The binder covers a patch of a Knr4/Smi1-like domain-containing protein from Bacteroidota in which loops rich in aromatic side chains lie beside short strands and helices bearing glutamates. The binder is a nanobody (VHH). All structures and binding effects described here are predicted by computation, and none has been measured in a laboratory.

Target sequence: MKVNEVIDLIKSTYPDSWFKEVNQEWIKEIESKYSELPKNLKTLYNQLGYGGIGPSHYAIHVLMEPEEIYDPLTAKELAGKLIVGDDFAGCCYAYDTQDNWQFGYIEHTGEFESLEGVYSDFIDFLRALATNEKE

Starting nanobody: QVQLQESGGGLVQAGGSLRLSCAASGRTDSIAAMGWFRQAPGKEREFVAAINWSGGSTNYADSVKGRFTISRDNAKNTVYLQMNSLKPEDTAVYYCAALVEIGRGGFLNYWGQGTQVTVSS

Predicted starting complex, target first:
Amino acid sequence: MKVNEVIDLIKSTYPDSWFKEVNQEWIKEIESKYSELPKNLKTLYNQLGYGGIGPSHYAIHVLMEPEEIYDPLTAKELAGKLIVGDDFAGCCYAYDTQDNWQFGYIEHTGEFESLEGVYSDFIDFLRALATNEKE
Amino acid sequence: QVQLQESGGGLVQAGGSLRLSCAASGRTDSIAAMGWFRQAPGKEREFVAAINWSGGSTNYADSVKGRFTISRDNAKNTVYLQMNSLKPEDTAVYYCAALVEIGRGGFLNYWGQGTQVTVSS
Repeated sequence: MKVNEVIDLIKSTYPDSWFKEVNQEWIKEIESKYSELPKNLKTLYNQLGYGGIGPSHYAIHVLMEPEEIYDPLTAKELAGKLIVGDDFAGCCYAYDTQDNWQFGYIEHTGEFESLEGVYSDFIDFLRALATNEKE
Repeated sequence: QVQLQESGGGLVQAGGSLRLSCAASGRTDSIAAMGWFRQAPGKEREFVAAINWSGGSTNYADSVKGRFTISRDNAKNTVYLQMNSLKPEDTAVYYCAALVEIGRGGFLNYWGQGTQVTVSS
């Protein structure tokens, strides 16, 4: 499913969602510090933005650094893993910029676990979220 | 940091009403949304209602639509949940939650300690 189709699905499935425009200076800063974003993720930020899917169901972040969320020791172990989403259940979804932007998640224990073979990227995860959500 | 303090829980007969309050304190200038979740014994925590801090749009779980109303007082950094026509299945610990924007487009989620609501038949 293309990024624009996933965006439309999110908006139709969760009409109470709220999104803010991503500041392009933030993207430039991230790319200068790490590397160029995956194409689909950059398209998501440009066409949807960041914010909440439903006021409290899921949050889309602009690639937070671990130091913004975790304690200093945990953040050091997660160096280069940029957080893109939060399910409000204690897990964060992230990209590993030091391993070809591999998509995965960070458990509440602070351990990164790859989602390779489960979801191709964050957009594929969002498609699954929007198609499996029930009341 | 943000701290959340719930109040207004208690025991009420079916068909009755309660009003929950949740006051936010600390660094509250970046609250993006606030809401309520609940957890009954032996069940997972479930969404009840939420309100955007900008614009004031609301969302409700289907199980409470038409009976519960979420509202806010921005001057007091407080969110309210008016619960009418209460049913025994509404019995749960009710948790306030706040979504706070930090840095460059990130969010942190804060939780209150919970307040017990018990609806007797």

At the start, CDR3 supplies most of the contacts, including a backbone hydrogen bond from Gly105 to target Val62. Each trial makes substitutions in the template, the best nanobody so far, and is compared with it.

Trial 1 combines Leu99Met and Gly106Tyr in CDR3. Leu99 rests against target Trp18 and Phe88, while Gly106 grazes target His61 and Met64. The pair ranks lower than the template. Met99 keeps both aromatic partners and Tyr106 reaches target Met64 and Glu68, but binder Ile102 loses Met64. The tyrosine may displace an existing contact, although neither substitution is tested alone.

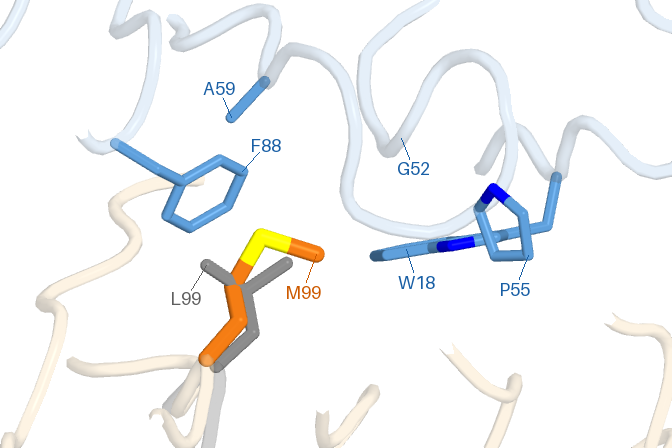
Leu99Met beside target Trp18 and Phe88, with the old side chain gray, the new one orange and target residues blue. The close-ups each come from a single predicted structure, whose polar contacts are dashed; the text goes by what most predictions agree on, which may be fewer bonds.

Trial 2 makes Glu101Trp in CDR3, where the glutamate forms a salt bridge with target Lys20 and a hydrogen bond to target Tyr50. Predicted affinity falls sharply. The variant cannot be placed reliably, probably because a bulky, neutral indole cannot reproduce the carboxylate's interactions.

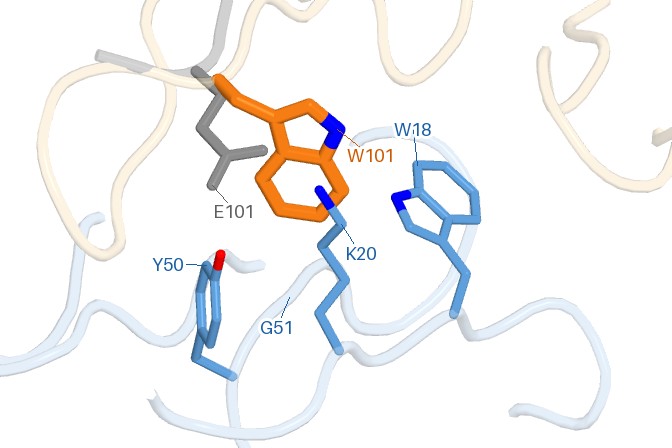
Glu101Trp with target Trp18, Lys20 and Tyr50.

Trial 3 pairs Gly55Ser in CDR2 with Leu108Gln in CDR3. Gly55 has no lasting contact, and Leu108 lies against target Ile69. The variant scores above the template and replaces it. Ser55 remains unengaged and Gln108 only brushes target Glu68 and Ile69. Elsewhere, binder Arg104 gains a salt bridge to target Glu29, and framework Phe37 and Trp111 meet target Phe88 and Ala89, respectively. The benefit may come from a shift in seating, and cannot be assigned to either substitution.

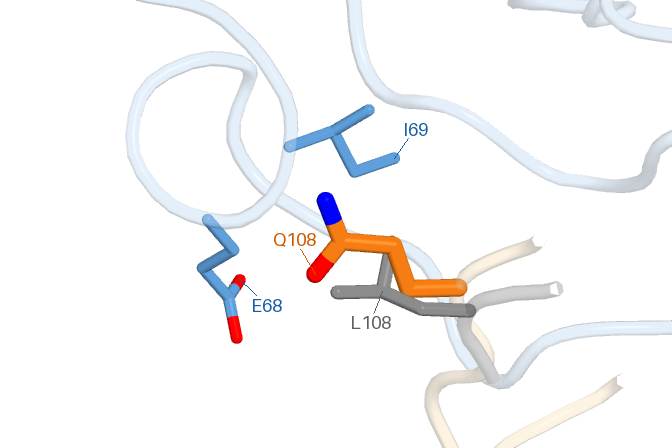
Leu108Gln next to target Glu68 and Ile69.

Trial 4 tests Phe107Gln in CDR3. The ring sits among target Trp18, Tyr50, Gly51 and His61, and the backbone hydrogen-bonds to His61. The substitution is predicted to be severely damaging. No dependable binding geometry emerges, suggesting that a flexible amide cannot fill this aromatic niche.

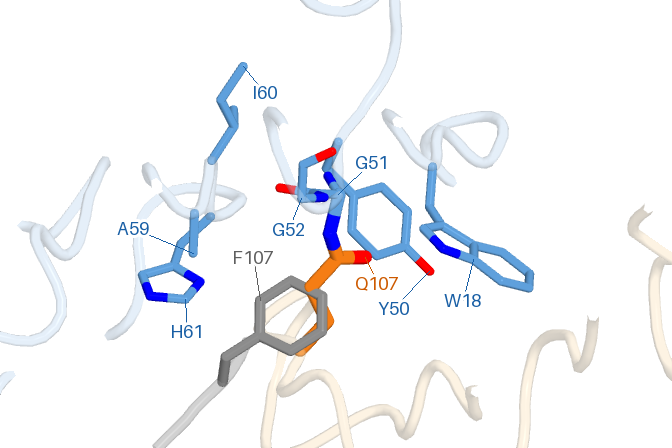
Phe107Gln among target Trp18, Tyr50, Gly51 and His61.

Trial 5 introduces Leu99Ile at the leucine touching target Trp18 and Phe88. The variant is expected to be a weaker binder. Ile99 retains only Phe88, and binder Phe37 loses its contact with that ring. Branching closer to the backbone seems to fit less well, despite similar hydrophobicity.

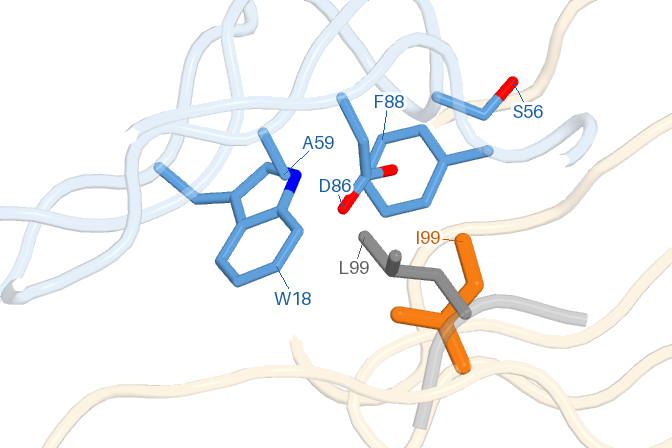
Leu99Ile with target Trp18, Ala59 and Phe88.

Trial 6 joins Arg104Phe and Gln108Met in CDR3. Arg104 leans on target Trp26 and forms salt bridges with target Glu29 and Glu68, whereas Gln108 skims target Glu68 and Ile69. This design ranks far lower. It yields no trustworthy complex. Lost charge pairing is a plausible cause, though the methionine may contribute.

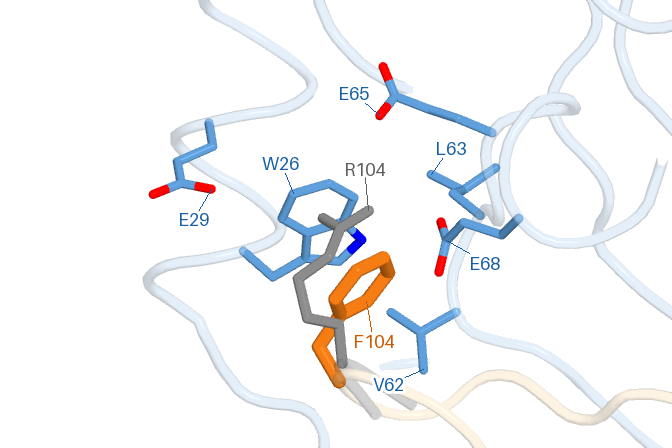
Arg104Phe near target Trp26, Glu29 and Glu68.

Trial 7 makes Arg104Trp alone, replacing the same partner of target Trp26, Glu29 and Glu68. Predicted affinity falls steeply. Trp104 contacts target Asn23 and Trp26 but forms no salt bridge, so aromatic packing appears to be a poor exchange for positive charge.

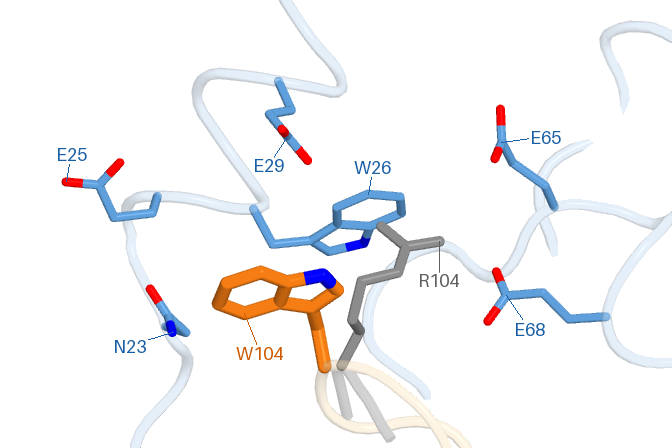
Arg104Trp with target Asn23, Trp26, Glu29 and Glu68.

Trial 8 places Arg104Tyr at that site between the target's tryptophan and glutamates. It scores below the template. Tyr104 keeps target Trp26 without the salt bridges, again suggesting that a ring replaces only the packing role of arginine.

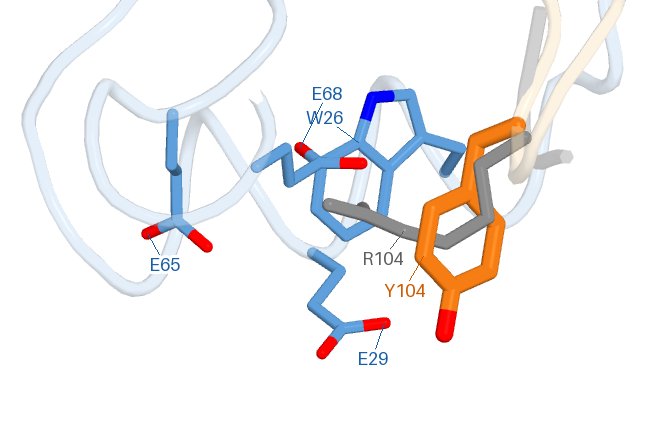
Arg104Tyr beside target Trp26, Glu29 and Glu68.

Trial 9, Phe107Gly, removes the side chain held by target Trp18, Tyr50, Gly51 and His61. A much weaker binder is expected. Its placement is uncertain, presumably because glycine leaves the niche empty and loosens the loop.

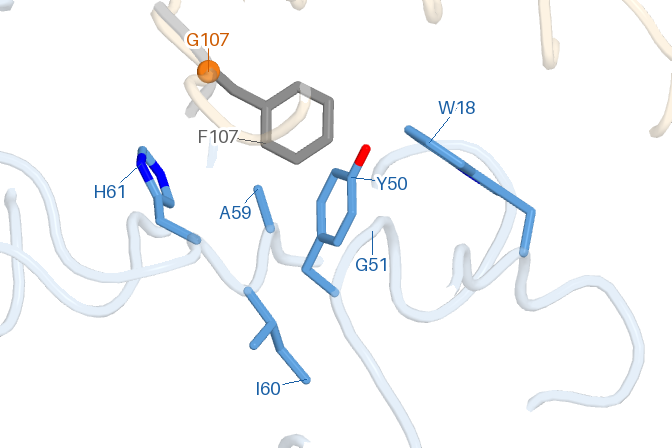
Phe107Gly overlaid on the template's pose, with target Trp18, Tyr50 and His61.

Trial 10 makes Ala33Ile in CDR1, where alanine only just reaches target Pro55, Ser56 and Phe88. The substitution is predicted to be advantageous and enters the template. Ile33 packs against target Trp18, Ser56 and Phe88, so the larger nonpolar side chain probably fills space that the methyl group leaves open.

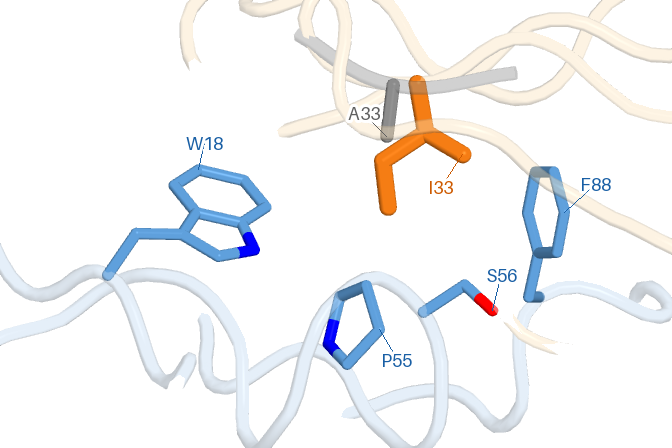
Ala33Ile among target Trp18, Pro55, Ser56 and Phe88.

Trial 11 combines Gln108Asn and Asn109Tyr in CDR3. Both original residues make only glancing contact, Gln108 with target Glu68 and Ile69, and Asn109 with target Asp86, Phe88 and Gly90. The variant ranks lower. Asn108 grazes Glu68, Tyr109 settles against Asp86 and Phe88, and binder Asn59 loses target His57. These contacts do not clearly explain the decline.

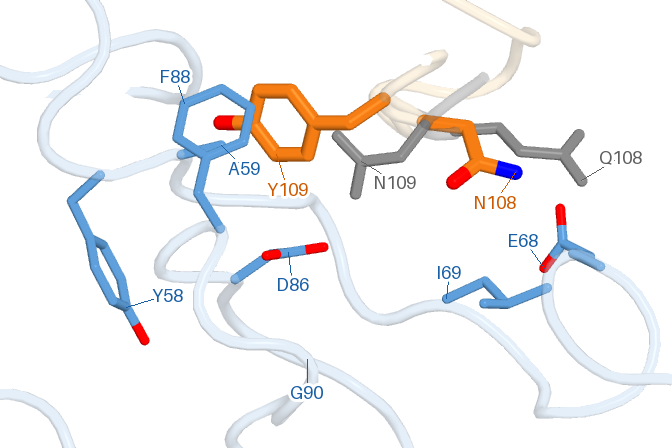
Gln108Asn and Asn109Tyr with target Glu68, Ile69, Asp86 and Phe88.

Trial 12 couples Ala98Asn with Arg104Gly in CDR3. Ala98 brushes target Phe88, and Arg104 now engages target Trp26 and Glu29. Predicted affinity falls. Asn98 remains marginal, while Gly104 has no salt bridge and scarcely reaches target Trp26 and Val62. This fits the other arginine replacements, although the asparagine's share is unknown.

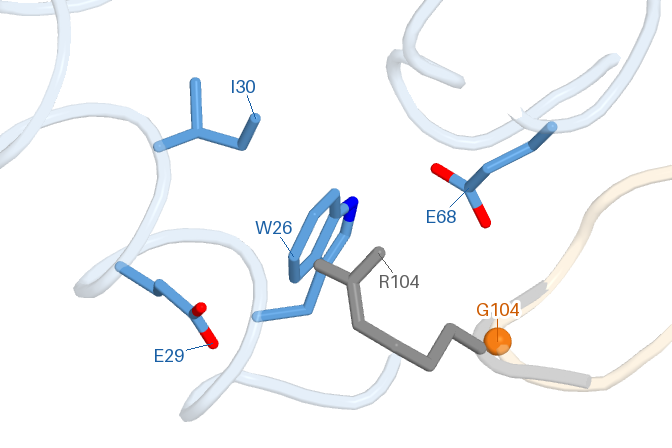
Arg104Gly near target Trp26 and Glu29.

Trial 13 tests Ile33Thr with Ile102Ser. Ile33 contacts target Trp18, Ser56 and Phe88, and Ile102 in CDR3 touches target Met64. Together they are predicted to be damaging. Thr33 instead packs against and hydrogen-bonds to target His57, while Ser102 finds no steady partner. The new polar contact apparently fails to offset the packing lost across both sites.

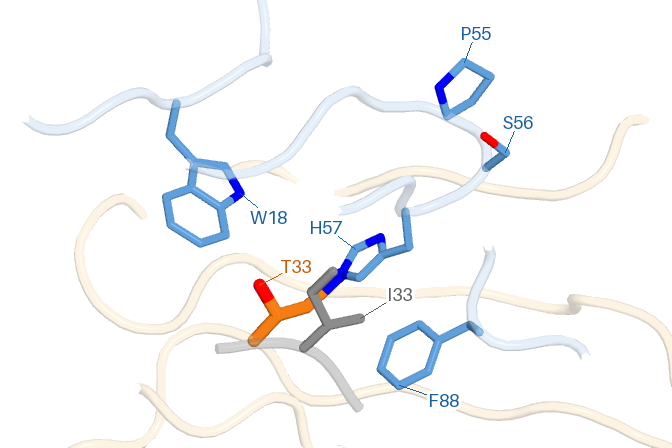
Ile33Thr with target Trp18, Ser56, His57 and Phe88.

Trial 14 introduces Gly106Leu and Phe107Leu. Gly106 lightly touches target His61 and Met64, and Phe107 occupies its niche beside target Trp18 and Tyr50. The pair scores far below the template. No reliable complex is obtained. Leucine may lack the flat face needed at position 107, or the loop may need glycine's flexibility at 106.

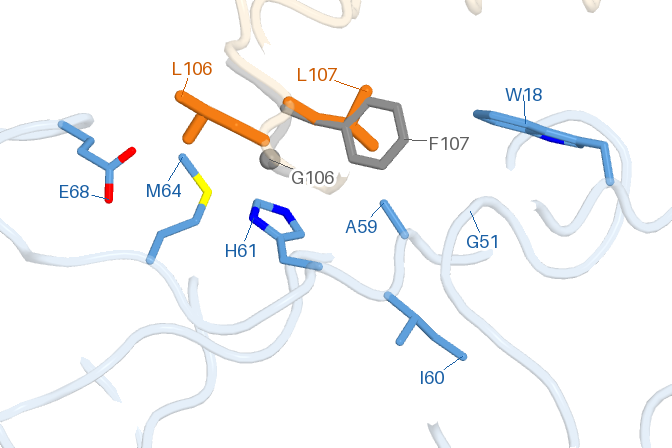
Gly106Leu and Phe107Leu overlaid on the template's pose, with target Trp18, His61 and Met64.

Trial 15 makes Asn52Ile in CDR2, where asparagine rests on target Pro55. Predicted affinity drops by a large margin. Ile52 keeps Pro55 and adds target Trp18, but target Ser56 loses both its packing with binder Ile33 and its hydrogen bond with binder Asn59. The branched, nonpolar side chain may disturb these neighbours.

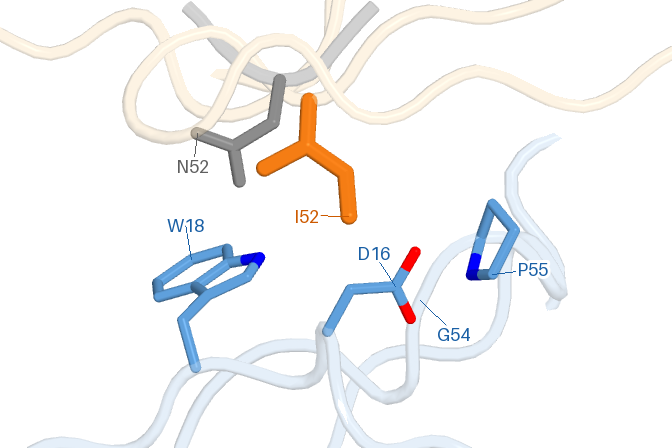
Asn52Ile beside target Asp16, Trp18 and Pro55.

Trial 16 applies Ile33Ser to the residue lying against target Trp18, Ser56 and Phe88. The variant ranks lower. Ser33 trades that packing for a hydrogen bond to target His57, and binder Asn59 loses target Ser56 and His57. As with alanine and threonine, the likely shortfall is nonpolar bulk.

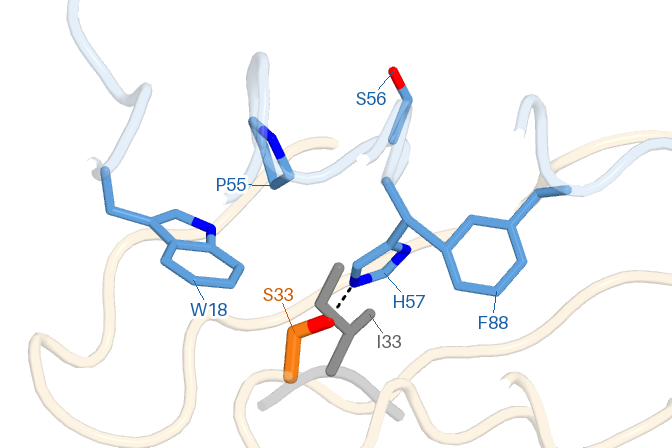
Ile33Ser with target Trp18, Ser56, His57 and Phe88.

The best design is the template from trial 10, carrying Ala33Ile, Gly55Ser and Leu108Gln. It ranks far higher than the starting nanobody, and its interface is predicted with moderate confidence.

Final nanobody: QVQLQESGGGLVQAGGSLRLSCAASGRTDSIAIMGWFRQAPGKEREFVAAINWSSGSTNYADSVKGRFTISRDNAKNTVYLQMNSLKPEDTAVYYCAALVEIGRGGFQNYWGQGTQVTVSS

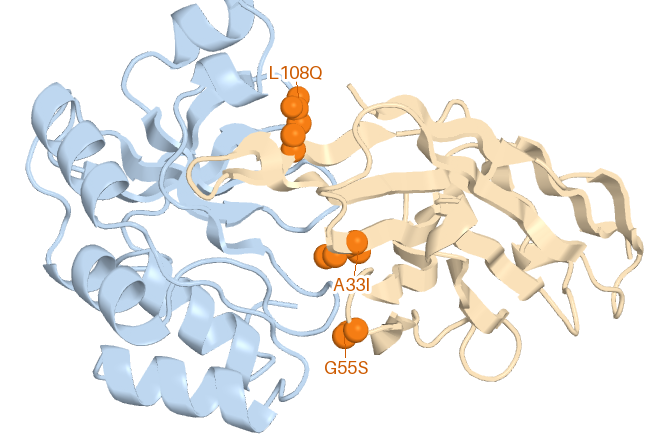
The final complex, with the target pale blue, the binder pale orange and side chains that differ from the start as orange spheres.

Against this target, the predictions favor closely fitted nonpolar side chains around target Trp18 and Phe88: isoleucine at binder position 33, leucine at 99 and phenylalanine at 107. They also favor complementary charges, with binder Glu101 facing target Lys20 and Tyr50, and binder Arg104 facing target Glu29 and Trp26. Asparagine is preferred to isoleucine at binder position 52, and Ser55 and Gln108 are supported only as a pair. The predictions argue against exchanging either charge for an aromatic ring, removing the ring at 107, or placing a small polar residue at 33. A new contact is not enough in itself, since several variants that gain one lose others and rank lower.